# Antibody variants against an anti-sigma factor antagonist

The target, an anti-sigma factor antagonist from Micromonosporaceae: MTLSITTSTLANGAIEVSPRGEIDVENAYEIREAVGAQLADASPVRIELNMQHVTFIDSVGISALVAAFQLAGVSGVKLVVTRPSRFAHRQLWVTGLLGLFGNPQPHEEAVTTA

The starting antibody Fv (each chain numbered sequentially, with heavy and light residues prefixed H: and L: and target residues unprefixed): VH: QVQLQESGPGLVKPSETLSLTCTVSGFSDDEINIHWVRQAPGKGLEWLGVIVDDGLTVYNTPFTSRLTISVDTSKNQFSLKLSSVTAADTAVYYCARDEAGALDHWGQGTLVTVSS VL: EIVLTQSPDFQSVTPKEKVTITCRASQSIRKNLHWYQQKPDQSPKLLIKHASTLQSGIPSRFSGSGSGTDFTLTINSLEAEDAATYYCQQNFMIQLTFGQGTKLEIK

Computed backbone of the complex, before any changes:
């Protein structure tokens, strides 16, 4: 399994959607489906796509994020990216899409002292 | 059956705007990513840009100030406008459908010549 | 920007021979590489997607291999109709790039 997606409700009423792994042609549709399910079932105040555990994303994955953003927008729900990994942030940066997703700062790998 | 067809004037004067249309049929999905690619005579393929979904565009960097890609209200017709053309913009212009990152269907191409 | 460099630029080939064309990426693009055939006065035609997956309707004499930075298109038994220009293309980034092309002609 190269991608898993978890969801949770945050204290402020936002829904956090957290993909983990690699987003590519075989699984990119799962992002849109997960967002769509939350829009249908929960009426969130916004959706936060936490990308700290995304280790790879290509053009197919980027297109899926844009589709999810627009799907949320049809329902009046803002979708933002939070905590993008360095790699994911780079891909959003070079495509000019950081502004669309709320100008997230890159998630820096924790420097463990242990 | 997926089909794409480019159309537009074959001759454009320098400094004017090149304007092309891509008519798309045979898609069953609501969301279509359409790319524009050009090829100067005897040269290779040059990617110009893409329209993602119904409105987000990403352009090849040298073209960001001159290129506009859009879709009309029918959602079956995509447009390309390239302003301030020169002889260097003479090329065959293609539209192509993106399927999983590959361009699996191409229009027949239309030659645009920039000449006085 | 991801630069794709093909080799050779041109090759004169004999029918029934095995032909290989290479594409080298300026950085790793994993398997995000596709191959196209373009015959004179025609649109490009997708042959191979995702480095090695044969597109529907393409003859099995065509195959692709590679990952990372080095990719190969192989025609195992060349036919006269395979005389064309071949391009590689990457989708590792949404801003696509093409290789410069490899022209095959029949001897």
């Amino acid at each position: 399994m190269t991608l898993s997606i978890t969801t949770s409700t945050l204290a402020n009423g936002a829904i956090e959607v957290s993909p983990r792994g690699e987003i590519d042609v075989e699984n990119a549709y799962e992002i849109r489906e997960a967002v769509g399910a939350q829009l249908a079932d929960a009426s969130p105040v916004r959706i936060e796509l936490n990308m700290q555990h995304v280790t790879f994303i290509d053009s197919v994955g980027i297109s899926a994020l844009v589709a999810a953003f627009q799907l949320a927008g049809v329902s009046g729900v803002k979708l933002v990216v939070t905590r993008p990994s360095r790699f994911a942030h780079r891909q959003l940066w070079v495509t000019g899409l950081l502004g669309l997703f709320g100008n997230p700062q890159p998630h820096e790998e924790a420097v463990t002292t242990a | 059956q997926v089909q794409l067809q480019e159309s537009g004037p074959g001759l454009v004067k320098p400094s004017e705007t090149l304007s092309l249309t891509c008519t798309v049929s045979g898609f069953s999905d609501d969301e279509i990513n359409i790319h524009w690619v050009r090829q100067a005579p005897g040269k290779g393929l040059e990617w110009l840009g893409v329209i993602v979904d119904d409105g987000l565009t990403v352009y090849n960097t040298p073209f960001t100030s001159r290129l506009t890609i859009s879709v009309d209200t029918s959602k079956n017709q995509f447009s390309l406008k390239l302003s301030s053309v020169t002889a260097a913009d003479t090329a065959v212009y293609y539209c192509a459908r993106d399927e999983a990152g590959a361009l699996d269907h191409w229009g027949q191409g239309t030659l645009v010549t920039v000449s006085s | 920007e991801i630069v794709l460099t093909q080799s050779p630029d041109f090759q004169s080939v004999t029918p029934k021979e095995k032909v290989t064309i290479t594409c080298r990426a300026s950085q790793s693009i994993r398997k995000n590489l596709h191959w196209y055939q373009q015959k004179p006065d025609q649109s490009p035609k997708l042959l191979i997607k995702h480095a090695s997956t044969l597109q529907s309707g393409i003859p099995s004499r065509f195959s692709g291999s590679g990952s990372g930075t080095d990719f190969t298109l192989t025609i195992n038994s060349l036919e006269a109709e395979d005389a064309a220009t071949y391009y590689c293309q990457q989708n590792f980034m949404i801003q696509l790039t093409f290789g410069q092309g490899t022209k095959l002609e029949i001897k």

All structures and binding changes described here are computed predictions, and none has been checked by measurement.

## Round 1: H:Leu56 and L:Arg30

The first variant has glutamine in place of H:Leu56, which rests against the target's Val66, and glycine in place of L:Arg30, which forms a salt bridge with Glu22 and lies against Phe56. It ranks far worse than the starting design, which remains the parent, the best design so far. Its contacts cannot be modelled reliably. Losing both a charge pair and nonpolar contact is a likely cause, though the swaps cannot be judged separately.

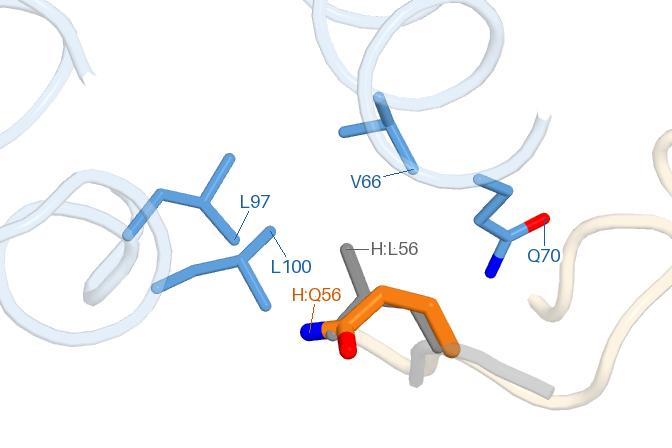
Glutamine (new, orange) in place of H:Leu56 (old, gray), overlaid on the parent's pose, with target residues Val66, Gln70, Leu97 and Leu100 in blue. Only one of the repeated predictions is pictured each time, with dashes for its possible hydrogen bonds; some don't hold up in repeat predictions, and the text doesn't count them.

## Round 2: H:Val52

Threonine goes in place of H:Val52, which sits against Ser63 and Val66. The swap is expected to reduce affinity and is dropped. The variant's placement is uncertain, but threonine closely matches valine in shape, suggesting that a hydroxyl suits this patch less well than a methyl group.

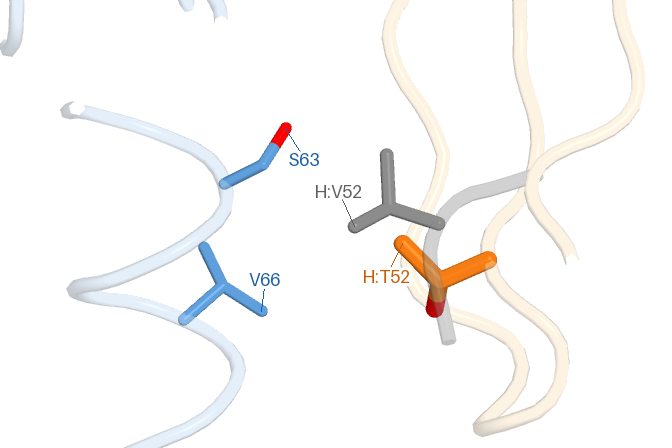
Threonine in place of H:Val52, with Ser63 and Val66.

## Round 3: H:Asn33 and L:Asn91

Threonine is put in place of both H:Asn33, which grazes Ser63, and L:Asn91, which hydrogen-bonds to Ser59 through backbone and side chain. The predicted effect is strongly negative, so the parent stands. No dependable binding geometry emerges. The shorter, branched threonine may disrupt the bonding to Ser59, although the heavy-chain swap could also contribute.

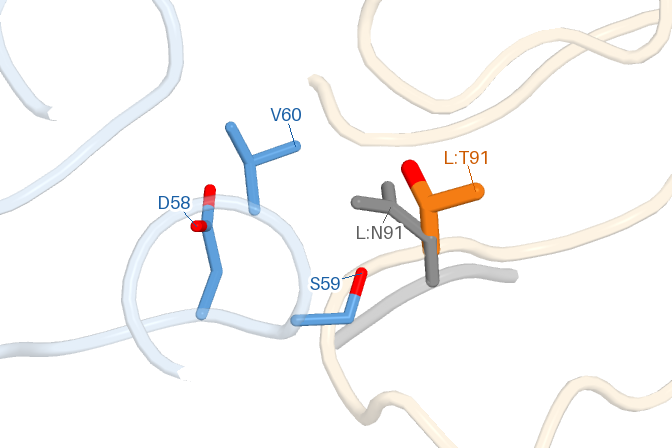
Threonine in place of L:Asn91, with Asp58, Ser59 and Val60.

## Round 4: H:Glu31 and L:Met93

This round combines methionine in place of H:Glu31, in marginal contact with Arg32 and Ala67, with alanine in place of L:Met93, which leans on Val94. The pair is predicted to impair binding and is not kept. Without a trustworthy model the cause is tentative: one swap removes a negative charge near Arg32, and the other shortens the reach toward Val94.

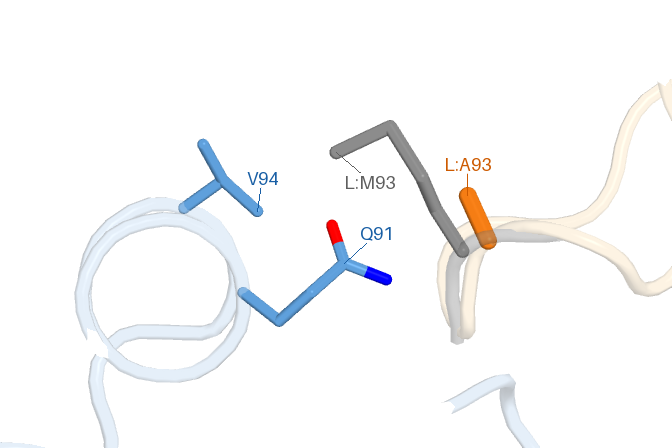
Alanine in place of L:Met93, with Gln91 and Val94.

## Round 5: H:Asp53

Serine is tried in place of H:Asp53, which only brushes Ala67 and Gln70. The variant ranks about level with the parent, and aspartate stays. H:Ser53 makes a backbone hydrogen bond to Gln70, which apparently brings little net benefit.

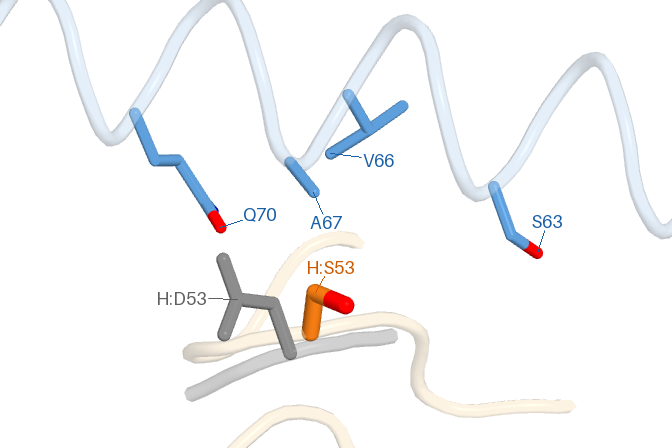
Serine in place of H:Asp53, with Ser63, Val66, Ala67 and Gln70.

## Round 6: H:Val52 and L:Phe92

Phenylalanine goes in place of H:Val52, which contacts Ser63 and Val66. With it comes tyrosine in place of L:Phe92, which nestles against Phe56 and Phe87 and has a backbone hydrogen bond to Gln91. Together they are predicted to stabilize the complex, and the variant becomes the parent.

Both new residues keep the old partners. Elsewhere, H:Asp54 gains a hydrogen bond to Gln70, and L:His50 takes over from H:Ala100 against Val25. The larger H:Phe52 may cover the target helix more fully while tyrosine preserves the aromatic contacts, but neither swap can be credited alone.

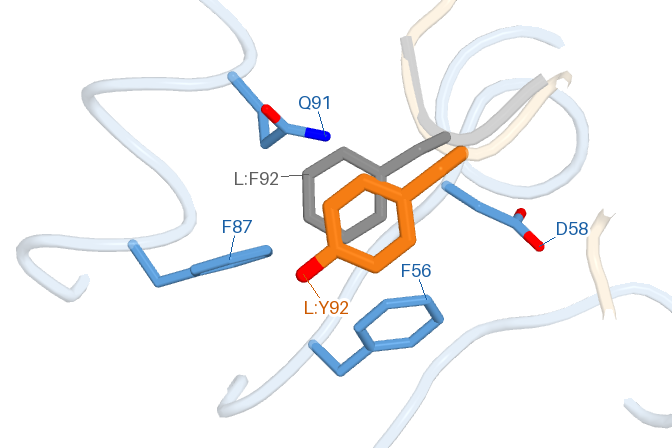
Tyrosine in place of L:Phe92, with Phe56, Asp58, Phe87 and Gln91.

## Round 7: L:Tyr92

Next comes tryptophan in place of L:Tyr92, whose ring meets Phe56 and Phe87 and whose backbone bonds to Gln91. This is expected to reduce affinity sharply, and tyrosine is retained. The variant cannot be positioned with confidence. A site that accepts phenylalanine or tyrosine probably lacks room for a fused double ring.

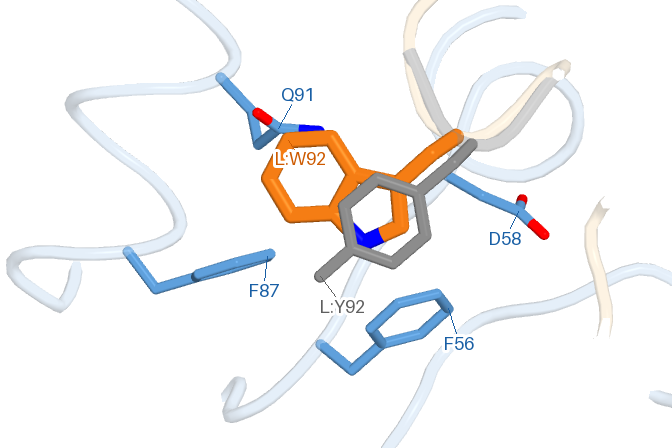
Tryptophan in place of L:Tyr92, with Phe56, Asp58, Phe87 and Gln91.

## Round 8: H:Asp54

Glycine is put in place of H:Asp54, which lies against Gln70 and hydrogen-bonds to it. The predicted effect is positive, and the swap is carried forward. Glycine hardly reaches Gln70, and L:Tyr92 loses its backbone bond to Gln91, so the contacts do not explain the gain. Glycine may let the loop turn with less strain.

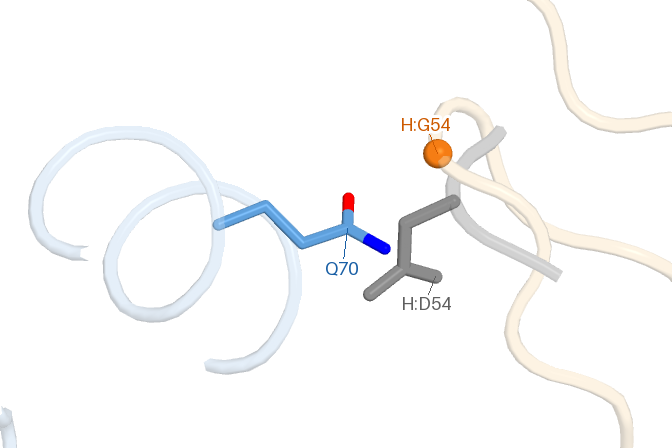
Glycine in place of H:Asp54, with Gln70.

## Round 9: L:Ile94

The variant carries histidine in place of L:Ile94, which fits among Ser59, Ile62 and Thr95. It is predicted to destabilize the complex severely and is set aside. Its contacts are unresolved, but a flat, polar ring plausibly fits poorly in a space that suits a branched hydrocarbon.

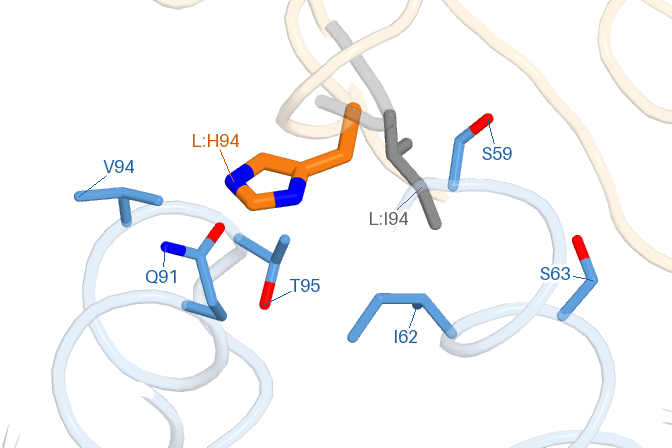
Histidine in place of L:Ile94, with Ser59, Ile62, Ser63, Gln91, Val94 and Thr95.

## Round 10: L:Met93

Asparagine goes in place of L:Met93, which rests on Val94. The swap is expected to enhance affinity greatly, making this the new parent.

L:Asn93 still contacts Val94. H:Val58 now meets Thr95 and Leu97, and L:Tyr92 regains its backbone bond to Gln91, while L:Asn32 loses its packing against Asp58 and L:Ile94 its contact with Ile62. Changes across both chains suggest that the shorter, polar residue lets the antibody settle differently on the target.

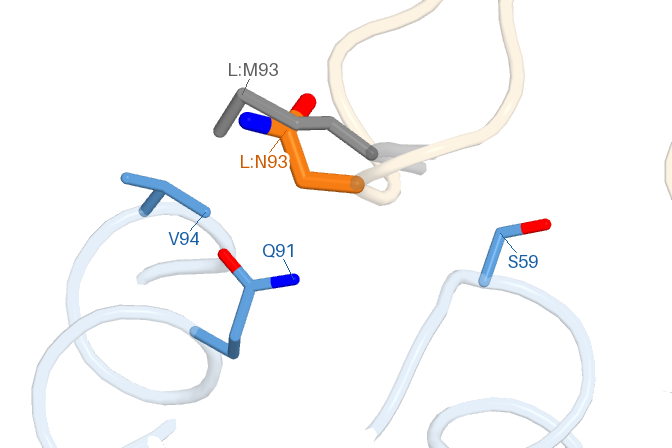
Asparagine in place of L:Met93, with Ser59, Gln91 and Val94.

## Round 11: H:Asp53

Serine is again put in place of H:Asp53, which in this parent has a backbone hydrogen bond to Gln70. The predicted effect is neutral, and the parent is unchanged. Serine only skims Gln70, but the backbone of H:Gly54 picks up a bond to it, which may compensate.

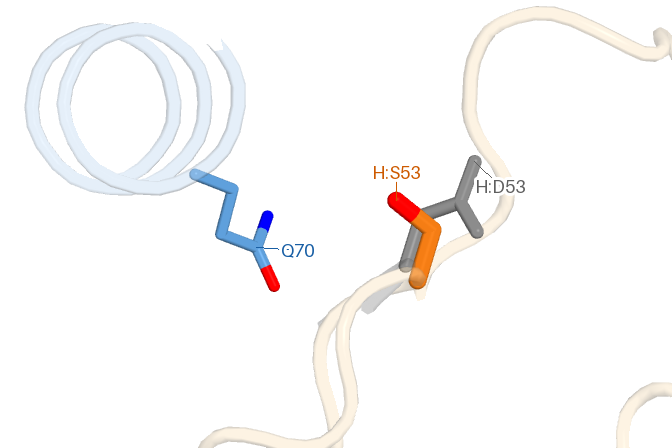
Serine in place of H:Asp53, with Gln70.

## Round 12: L:Arg30

This round puts glutamate in place of L:Arg30, the partner of Glu22 and Phe56. The variant ranks far worse, so arginine stays. No reliable arrangement of the complex is found. Reversing the charge probably turns attraction to Glu22 into repulsion.

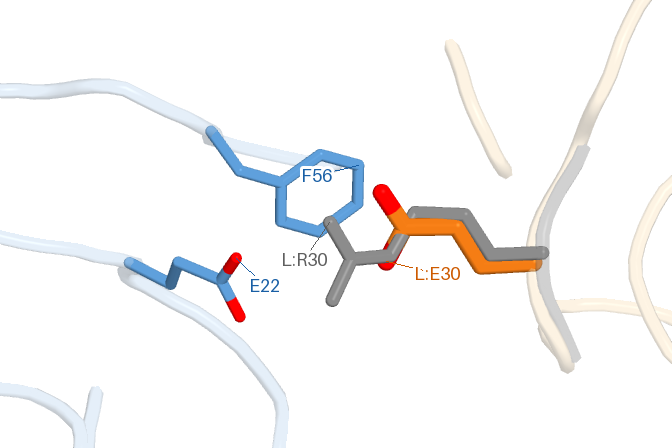
Glutamate in place of L:Arg30, overlaid on the parent's pose, with Glu22 and Phe56.

## Round 13: H:Ala100

Valine is tried in place of H:Ala100, which lightly touches Val25 and Val60. Affinity is expected to stay much the same, and the swap is not adopted. Valine makes fuller contact with Val25, H:Asn33 gains a hydrogen bond to Ser63, and the H:Gly55 backbone gains one to Gln70. Added contacts evidently do not guarantee a better ranking.

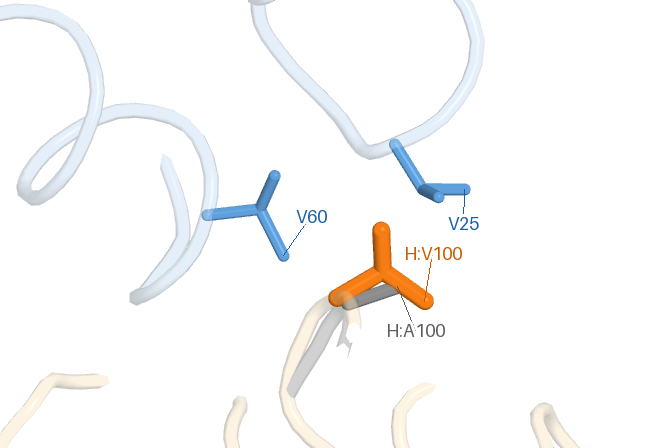
Valine in place of H:Ala100, with Val25 and Val60.

## Round 14: L:Asn32

Glycine goes in place of L:Asn32, which hydrogen-bonds to Asp58. This is predicted to impair binding, and the parent stands. Glycine keeps no consistent contact with the target, so the likely cost is the loss of an amide donor for the Asp58 carboxylate.

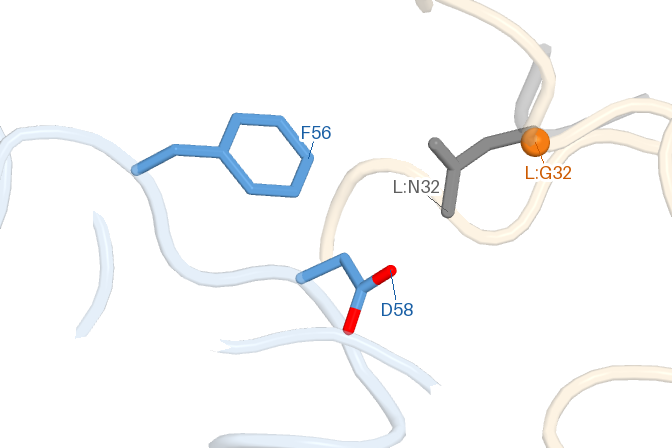
Glycine in place of L:Asn32, with Phe56 and Asp58.

## Round 15: H:Asp53

The swap here is threonine in place of H:Asp53, whose backbone bonds to Gln70. The ranking hardly moves, and aspartate is kept. Threonine makes the same backbone bond. As with serine, the side chain seems to matter little.

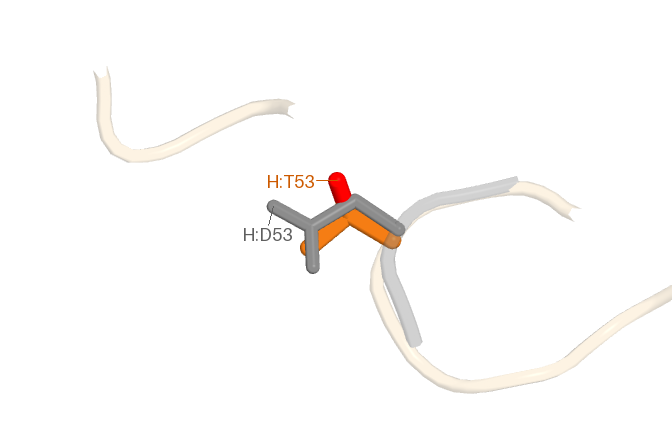
Threonine in place of H:Asp53, with no target residue near enough to be drawn.

## Round 16: L:Asn91

Lysine is put in place of L:Asn91, which holds Ser59 through backbone and side-chain hydrogen bonds. The predicted effect is strongly negative, and the swap is discarded. The new geometry is uncertain, but a long, charged side chain probably cannot reproduce the close fit of asparagine's amide. The threonine variant of round 3 is consistent with this reading.

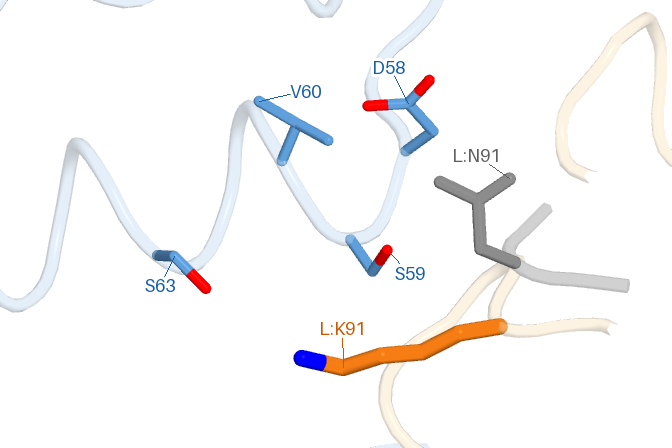
Lysine in place of L:Asn91, with Asp58, Ser59, Val60 and Ser63.

## Round 17: H:Leu56 and L:Asn93

Histidine goes in place of H:Leu56, now surrounded by Val66, Phe69, Gln70 and Leu100, and glutamine in place of L:Asn93, which contacts Val94. The pair is predicted to destabilize the complex greatly and is not carried forward.

Histidine retains only Leu100, and glutamine makes just glancing contact with Ser59, Gln91 and Val94. H:Val58 loses Thr95, although L:Asn32 regains its packing against Asp58 and L:Ile94 against Ile62. Both swapped sites appear looser, and either could account for the decline.

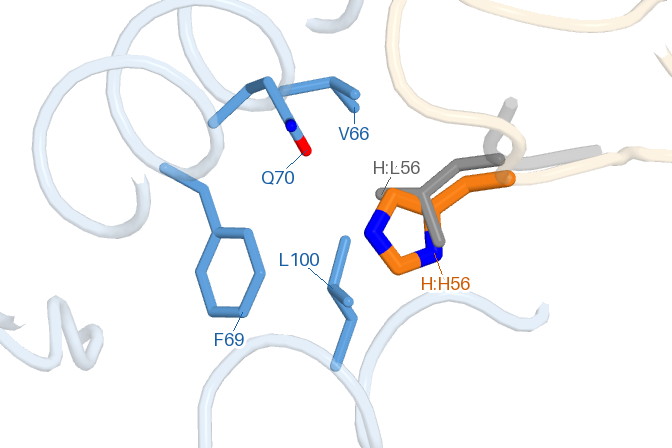
Histidine in place of H:Leu56, with Val66, Phe69, Gln70 and Leu100.

## Round 18: L:Arg30

Phenylalanine is tried in place of L:Arg30, which pairs with Glu22 and lies along Phe56. It ranks far worse, leaving the parent in place. The ring still meets Phe56, but the salt bridge is gone. H:Leu56 also loses Gln70, H:Val58 loses Thr95, and L:Gln95 loses its hydrogen bond to the Val94 backbone. Alongside the glycine and glutamate variants, this suggests that the position needs its positive charge.

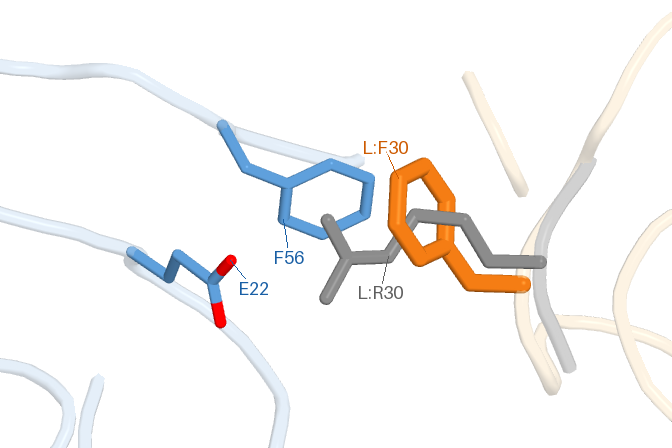
Phenylalanine in place of L:Arg30, with Glu22 and Phe56.

## The resulting design

The best design is the variant from round 10: VH: QVQLQESGPGLVKPSETLSLTCTVSGFSDDEINIHWVRQAPGKGLEWLGVIFDGGLTVYNTPFTSRLTISVDTSKNQFSLKLSSVTAADTAVYYCARDEAGALDHWGQGTLVTVSS VL: EIVLTQSPDFQSVTPKEKVTITCRASQSIRKNLHWYQQKPDQSPKLLIKHASTLQSGIPSRFSGSGSGTDFTLTINSLEAEDAATYYCQQNYNIQLTFGQGTKLEIK

It ranks far better than the start, and its interface is modelled with confidence. It carries phenylalanine in place of H:Val52, glycine in place of H:Asp54, tyrosine in place of L:Phe92 and asparagine in place of L:Met93.

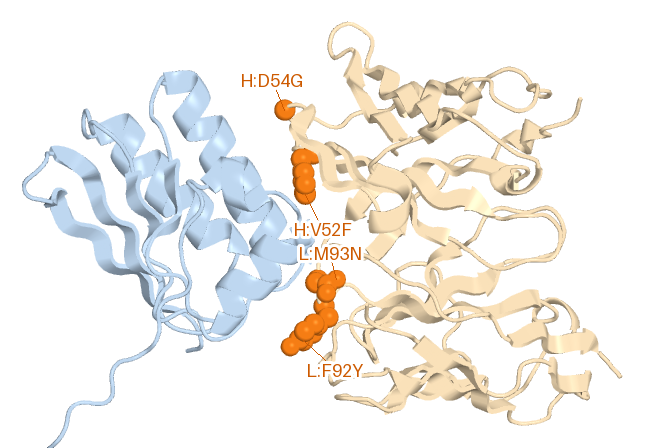
The whole final complex, with the target pale blue, the antibody pale orange and the side chains that differ from the start as orange spheres.

## What the target wants from a binder

In CDR-L1, the predictions favor partners for the target's acidic loop residues: arginine at L:30 to pair with Glu22 and cover Phe56, and asparagine at L:32 to bond with Asp58. In CDR-L3 they favor close fit. That means asparagine at L:91 for Ser59, a single aromatic ring at L:92 for Phe56 and Phe87, a compact asparagine at L:93 beside Val94, and an aliphatic isoleucine at L:94 against Ser59 and Thr95. L:Gln95 adds a bond to the Val94 backbone.

In CDR-H2, the models favor hydrophobic side chains against the target's helices: H:Phe52 over Ser63 and Val66, H:Leu56 among Val66, Phe69, Gln70 and Leu100, and H:Val58 against Thr95 and Leu97. Glycine is preferred to aspartate at H:54, while H:53 and the CDR-H3 position H:100 tolerate the small replacements tried. In CDR-H1, H:Glu31 forms a modelled salt bridge with Arg32, though it is never varied alone.

The predictions argue against removing or reversing the charge at L:30, giving up the amides at L:32 and L:91, and placing tryptophan at L:92, histidine at L:94 or threonine at H:52. Polar residues at H:56 also look unfavorable, although that evidence comes only from paired swaps.